Designing a minibinder against an HTH iclR-type domain-containing protein

A surface that mixes hydrophobic side chains with acids and histidines poses a chemical problem: a binder must cover the greasy parts without stranding the polar groups away from water. Such is the site considered here, on an HTH iclR-type domain-containing protein from Chloroflexota.

Target sequence: MSDLPQPPRLLKPSLSTPYHIDYEWWGRVDREWRVYLLSHLCGDHRTSLEAVEAGEMIDWVEEDTGEVRQVDGVQHALITHCAKQPEYLTPHTSLVDAVFRVFLANGNSPLTLNELAERTGRPASTILRTLGGARVYKGLRPISE

The starting design is a three-helix minibinder of 84 residues: GSRSARARAERFARENARLAERLIRELARKYGLSRSQLRQIRRRTRRVLQALAARYGGSRRARLSEARIEIILLPILDKVLASQ

Here is the predicted structure of the unmutated complex.
Amino acid sequence: MSDLPQPPRLLKPSLSTPYHIDYEWWGRVDREWRVYLLSHLCGDHRTSLEAVEAGEMIDWVEEDTGEVRQVDGVQHALITHCAKQPEYLTPHTSLVDAVFRVFLANGNSPLTLNELAERTGRPASTILRTLGGARVYKGLRPISE
Amino acid sequence: GSRSARARAERFARENARLAERLIRELARKYGLSRSQLRQIRRRTRRVLQALAARYGGSRRARLSEARIEIILLPILDKVLASQ
Repeated sequence: MSDLPQPPRLLKPSLSTPYHIDYEWWGRVDREWRVYLLSHLCGDHRTSLEAVEAGEMIDWVEEDTGEVRQVDGVQHALITHCAKQPEYLTPHTSLVDAVFRVFLANGNSPLTLNELAERTGRPASTILRTLGGARVYKGLRPISE
Repeated sequence: GSRSARARAERFARENARLAERLIRELARKYGLSRSQLRQIRRRTRRVLQALAARYGGSRRARLSEARIEIILLPILDKVLASQ
């Protein structure tokens, strides 16, 4: 009886736990991650960007200043065009898709589950129930701080 | 030197402007653009292509892909559609 293994201590997420897209985990475990990422682009960009690798850097020109800098082409297309379309985030978007789209639009800045509820219009308890378990959906995980 | 780099930059801009023009015409049909909106998109797109060419004037970048040109065009289109 002397050496029963102890289960690892698990921190259960709460409504104040910050989440993000964990791209490193997601790329390891999901062979279709590129298809899912591209599904969030609008139809105009999805067709064009099928030839562009996710994560490919492109040169972007800031129109007002002429400044050129490198940006992720897919993420930049999402931020500058697709996220501004009325179909991007609707009440009919699935919960997982809606949360993913919030992070795509904000550059993957961490948000708590309460903040996700505010941004998606979904109940915080539903988000916690869906994302707070052991199953990881599309890399949506708590941040290890 | 610098005359040769300027000539290459101008060639870069002209070649990519032809591809951009084809895509602009497709967008004009899709969105029903006015003559004024079309002039705005052409002018703004040309300025962006010239900035890229000037930055890479000594470089051998002959053509941007259609995807790269669409990434340039769609935010410009959004701005032009938002302005009256």

Nothing here comes from the bench; all structures and effects on binding are computed. Each trial makes one or more replacements in the parent, the best design so far, and is judged against it.

Trial 1, K30→N, is predicted to impair binding. In the parent, this lysine on binder helix 1 forms a salt bridge with target D44, while the variant has no reliably modelled bound arrangement. Asparagine is shorter and neutral, so losing the charge pair is a likely cause.

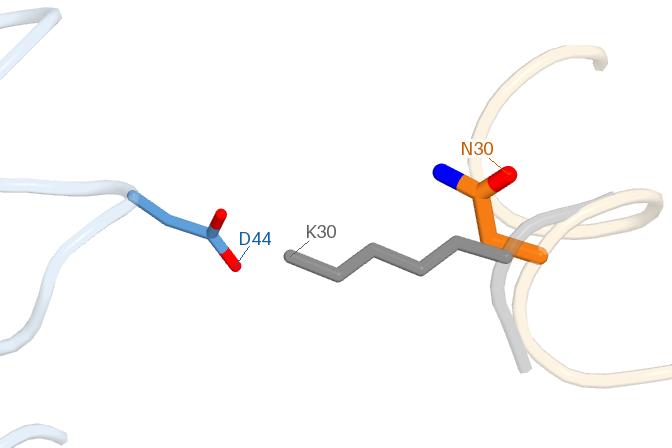
K30→N beside target D44, with the old side chain in gray, the new one in orange and the target in blue. Here and below, any dashes link polar atoms that lie close in one sampled model; the text counts only contacts that most of the models share.

Trial 2 combines V48→S/R68→T/E70→D and is also predicted to impair binding. The parent's V48, on helix 2, rests against target V61; on helix 3, R68 lies against target I58 and E70 hydrogen-bonds to target S48. The variant cannot be placed with confidence. Each new side chain has less bulk or reach, but their effects cannot be separated.

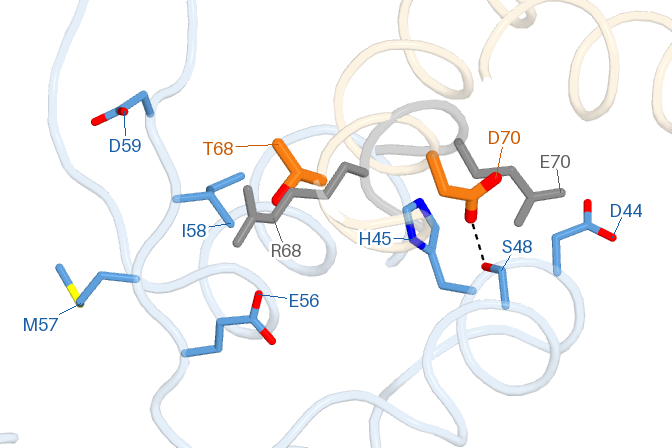
E70→D and R68→T near target D44, H45, S48, I58 and D59.

In trial 3, R68→L is predicted to impair binding, and the docking is again uncertain. Leucine might seem a natural partner for target I58, but arginine also has a hydrocarbon stem to offer it. Possibly the position favors a side chain that combines packing with a polar group.

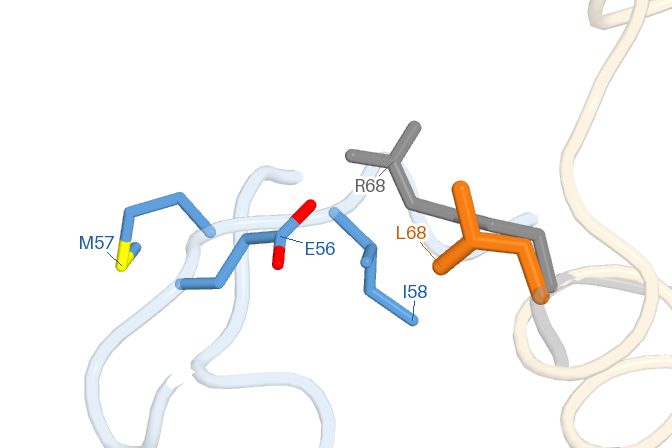
R68→L with target E56, M57 and I58.

Trial 4, E70→R, is predicted to improve binding. The hydrogen bond to target S48 gives way to glancing contact with target D44, H45 and S48. Elsewhere, binder D78 gains a hydrogen bond to target Q85, and binder I71 loses contact with target L49. Arginine's faint contacts hardly explain the gain, though exchanging a negative charge for a positive one near target D44 plausibly helps. This variant becomes the parent.

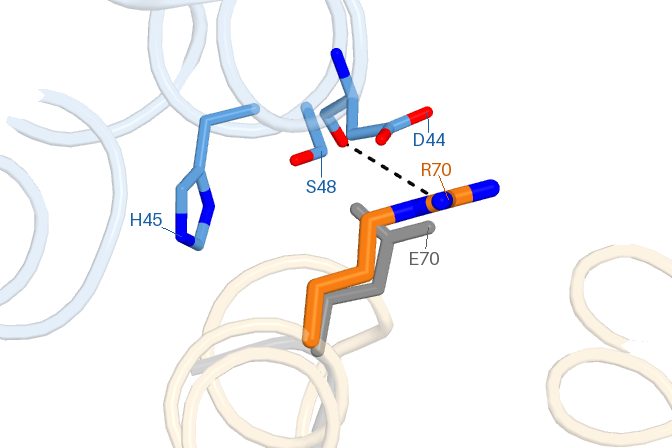
E70→R with target D44, H45 and S48.

With I71→S, trial 5 is predicted to impair binding severely. The parent's isoleucine, on helix 3, nestles among target H45, I58, W60 and G73, and no dependable complex emerges with serine. A small polar side chain probably leaves this largely hydrophobic patch unfilled.

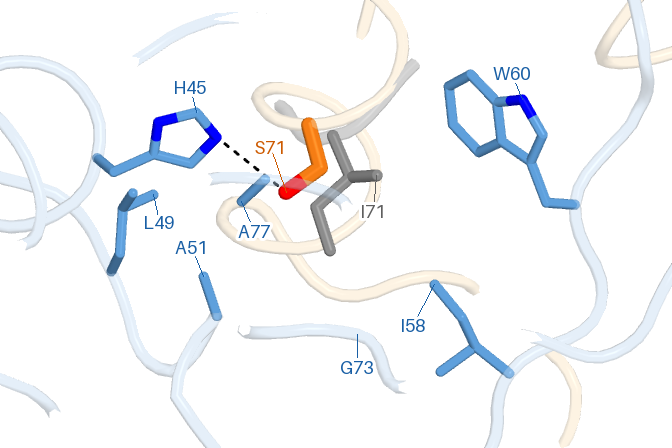
I71→S among target H45, L49, I58, W60, G73 and A77.

Trial 6 makes R44→G, which is predicted to impair binding. The binder's arginine, on helix 2, lies along target E63 and forms a salt bridge with it, whereas glycine keeps no lasting contact. Besides removing the charge pair, glycine may loosen the helix.

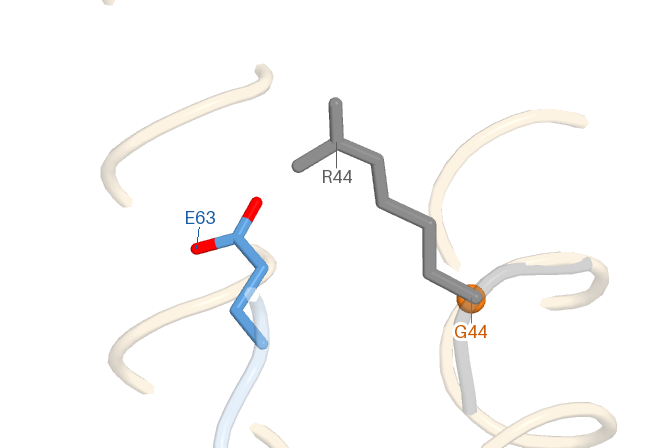
R44→G opposite target E63.

For trial 7, Y31→L/I71→L/K79→F, the prediction is greatly impaired binding. In the parent, Y31 touches and hydrogen-bonds to target D44, I71 fills its patch, and K79 pairs with target E63. The variant's position on the target is unresolved. Two polar partners for acids are gone, and leucine branches differently from isoleucine; any of these changes could be responsible.

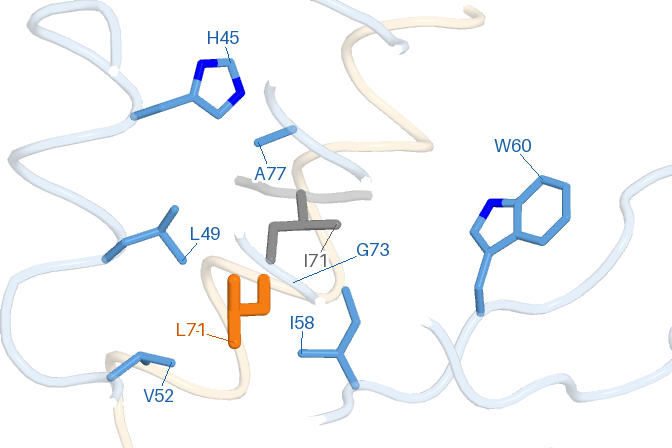
I71→L among target H45, L49, V52, I58, W60 and G73.

Trial 8, Y31→W/L74→A/P75→R, is likewise predicted to impair binding severely. On the parent's helix 3, L74 covers target D44, H45 and H81, while P75 sits against target W60 and T80. No trustworthy arrangement is found for the variant. Alanine offers less surface, arginine may crowd the space around proline, and tryptophan lacks the hydroxyl that Y31 can offer target D44, but none is tested alone.

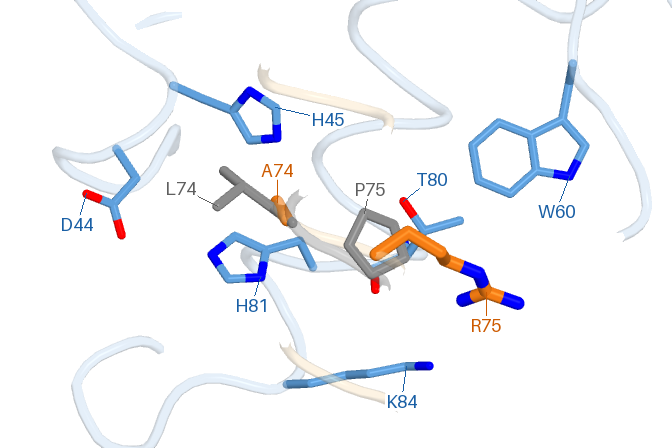
P75→R and L74→A, with the variant overlaid on the parent's pose, near target D44, H45, W60, T80 and H81.

In trial 9, A51→I is predicted to improve binding. Both side chains reach from binder helix 2 to V61, on a target strand. Since the partner is unchanged, a reasonable inference is that a larger side chain covers it more fully than alanine's methyl group. The new parent carries I51 along with R70.

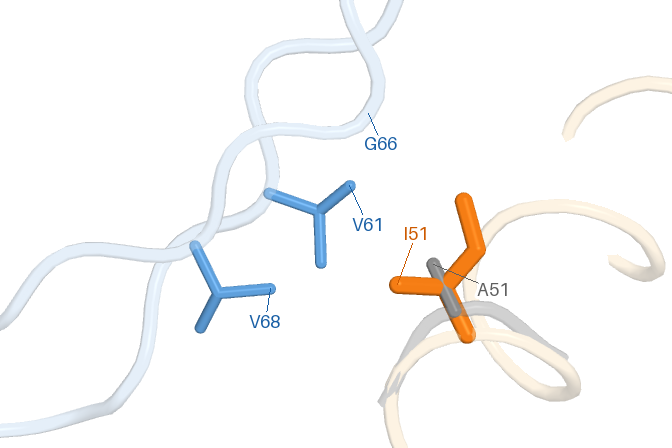
A51→I with target V61, G66 and V68.

Trial 10, A5→L/R68→H/R70→M, leaves predicted binding about the same. Binder position 5 makes no persistent contact in either form. H68 keeps the packing against target I58 and adds contact with target D59, including a hydrogen bond to its backbone. M70 rests on target S48 but gives up the hydrogen bond that R70 makes to the backbone of target D44 in this parent. A gain and a loss may cancel, and the parent is retained.

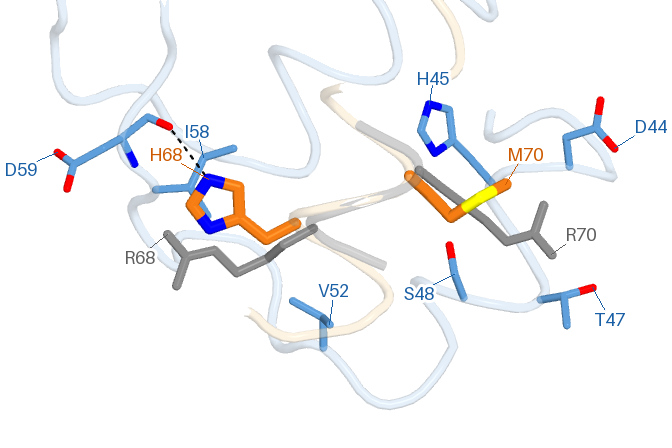
R70→M and R68→H near target D44, H45, S48, I58 and D59.

Little change in binding is predicted for trial 11, R55→Q. Either side chain on helix 2 lies against target V68, suggesting that this contact needs the hydrocarbon stem more than the charge. Binder Y31 also loses its packing against target D44. The replacement is not kept.

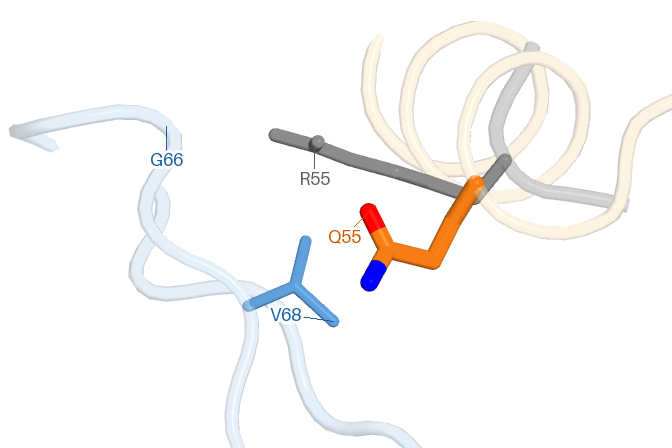
R55→Q with target G66 and V68.

Trial 12 brings together A7→R/A17→G/R68→H and is predicted to improve binding. Binder positions 7 and 17, on helix 1, have no stable contact with the target before or after. H68 again adds packing and a backbone hydrogen bond at target D59 while holding target I58, although binder D78 loses its bond to target Q85. Histidine offers the most visible explanation, but it is never tested alone, and the other replacements could act through charge or folding. All three enter the parent.

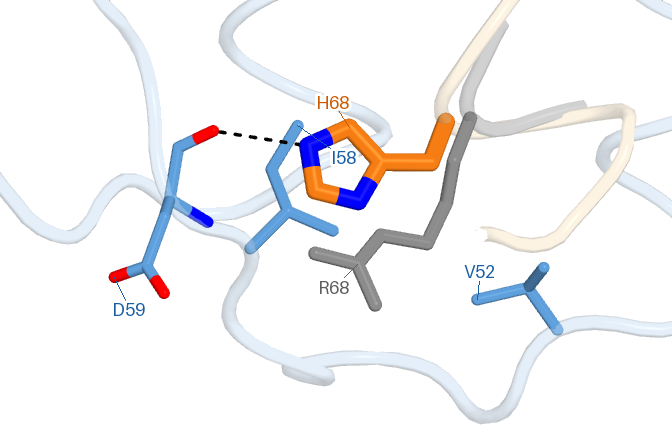
R68→H with target V52, I58 and D59.

Trial 13, H68→F/L74→H/K79→V, is predicted to impair binding greatly, and the bound geometry becomes uncertain. Phenylalanine cannot reproduce histidine's hydrogen bond to target D59, H74 puts a polar ring where leucine meets target H45 and H81, and valine cannot form a salt bridge with target E63. How the cost is shared remains unknown.

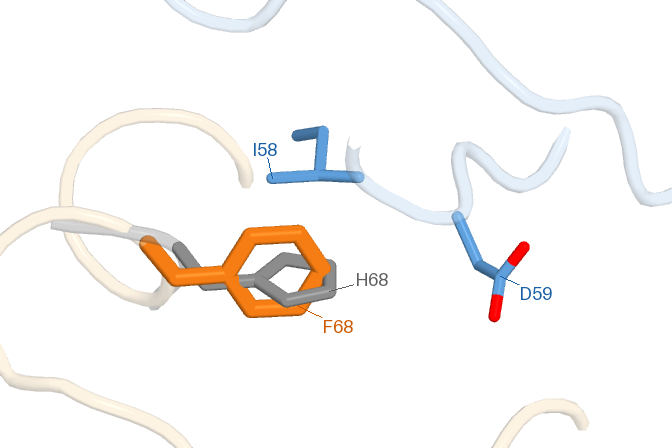
H68→F, with the variant overlaid on the parent's pose, beside target I58 and D59.

In trial 14, Y56→L has little predicted effect on binding. The tyrosine on helix 2 both touches and hydrogen-bonds to target D59; leucine keeps only the packing, while binder D78 regains its bond to target Q85. The tyrosine's hydrogen bond seems either dispensable or compensated. The parent stays.

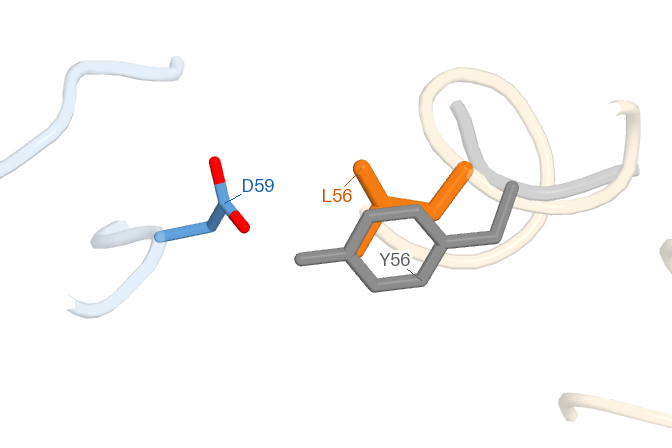
Y56→L beside target D59.

Trial 15, Y56→R, also leaves predicted binding essentially level. A salt bridge to target D59 takes the place of tyrosine's contacts, and binder D78 again reaches target Q85. The position appears to accept several chemistries, and Y56 remains.

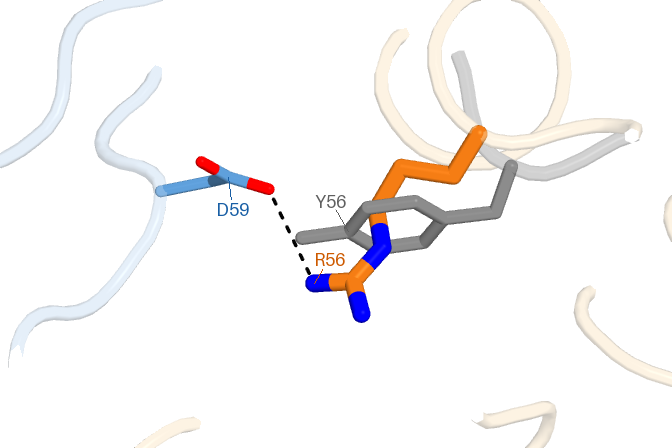
Y56→R beside target D59.

Trial 16, I51→R, is predicted neither to improve nor to impair binding appreciably. Arginine preserves the contact with target V61 and adds a hydrogen bond to the backbone of target G66, while binder L52 gains contact with target D59. Its long stem may stand in for isoleucine, with the new contacts perhaps offset by the cost of ordering a flexible, charged side chain. I51 is retained.

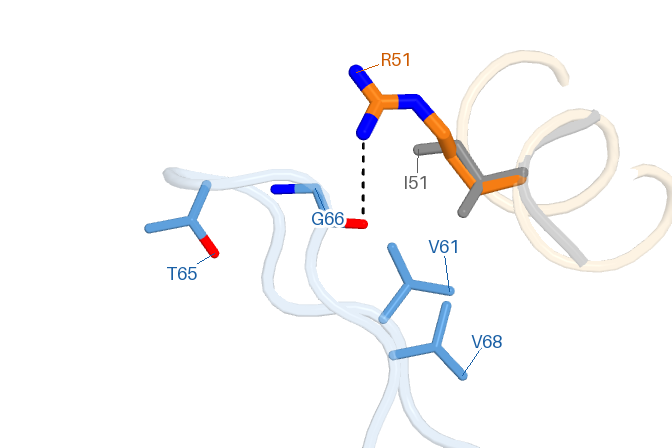
I51→R with target V61, T65, G66 and V68.

The best design is that of trial 12. It carries A7→R/A17→G/A51→I/R68→H/E70→R, has a confidently modelled interface, and is predicted to bind far better than the start.

Final sequence: GSRSARRRAERFARENGRLAERLIRELARKYGLSRSQLRQIRRRTRRVLQILAARYGGSRRARLSEAHIRIILLPILDKVLASQ

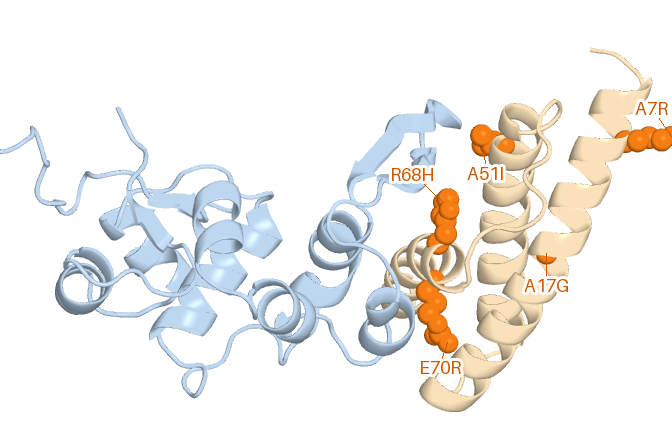
The final complex, with the target in pale blue, the binder in pale orange and side chains that differ from the start as orange spheres.

The predictions favor a closely fitted hydrophobic center. On binder helix 3, this means I71 against target H45, I58, W60 and G73, accompanied by nonpolar L74 and compact P75. Beside them, H68 supplies both packing and a hydrogen bond to the target backbone. On helix 2, binder V48, I51 and L52 gather around target V61, and position 51 does better with a side chain larger than alanine.

Around that center, the predictions favor positive charges and hydrogen-bond donors facing the acids: binder K30 and Y31 at target D44, and binder R44, R47 and K79 at target E63. Arginine is preferred to glutamate at binder position 70, even without a firm contact in the final complex, while positions 55 and 56 tolerate the alternatives tried. The changes to avoid are a small polar residue at binder position 71, leucine at 68, and loss of the basic side chains at 30 and 44. Replacements at binder positions 31, 48, 74, 75 and 79 also warrant caution, although their predicted costs appear only in combinations.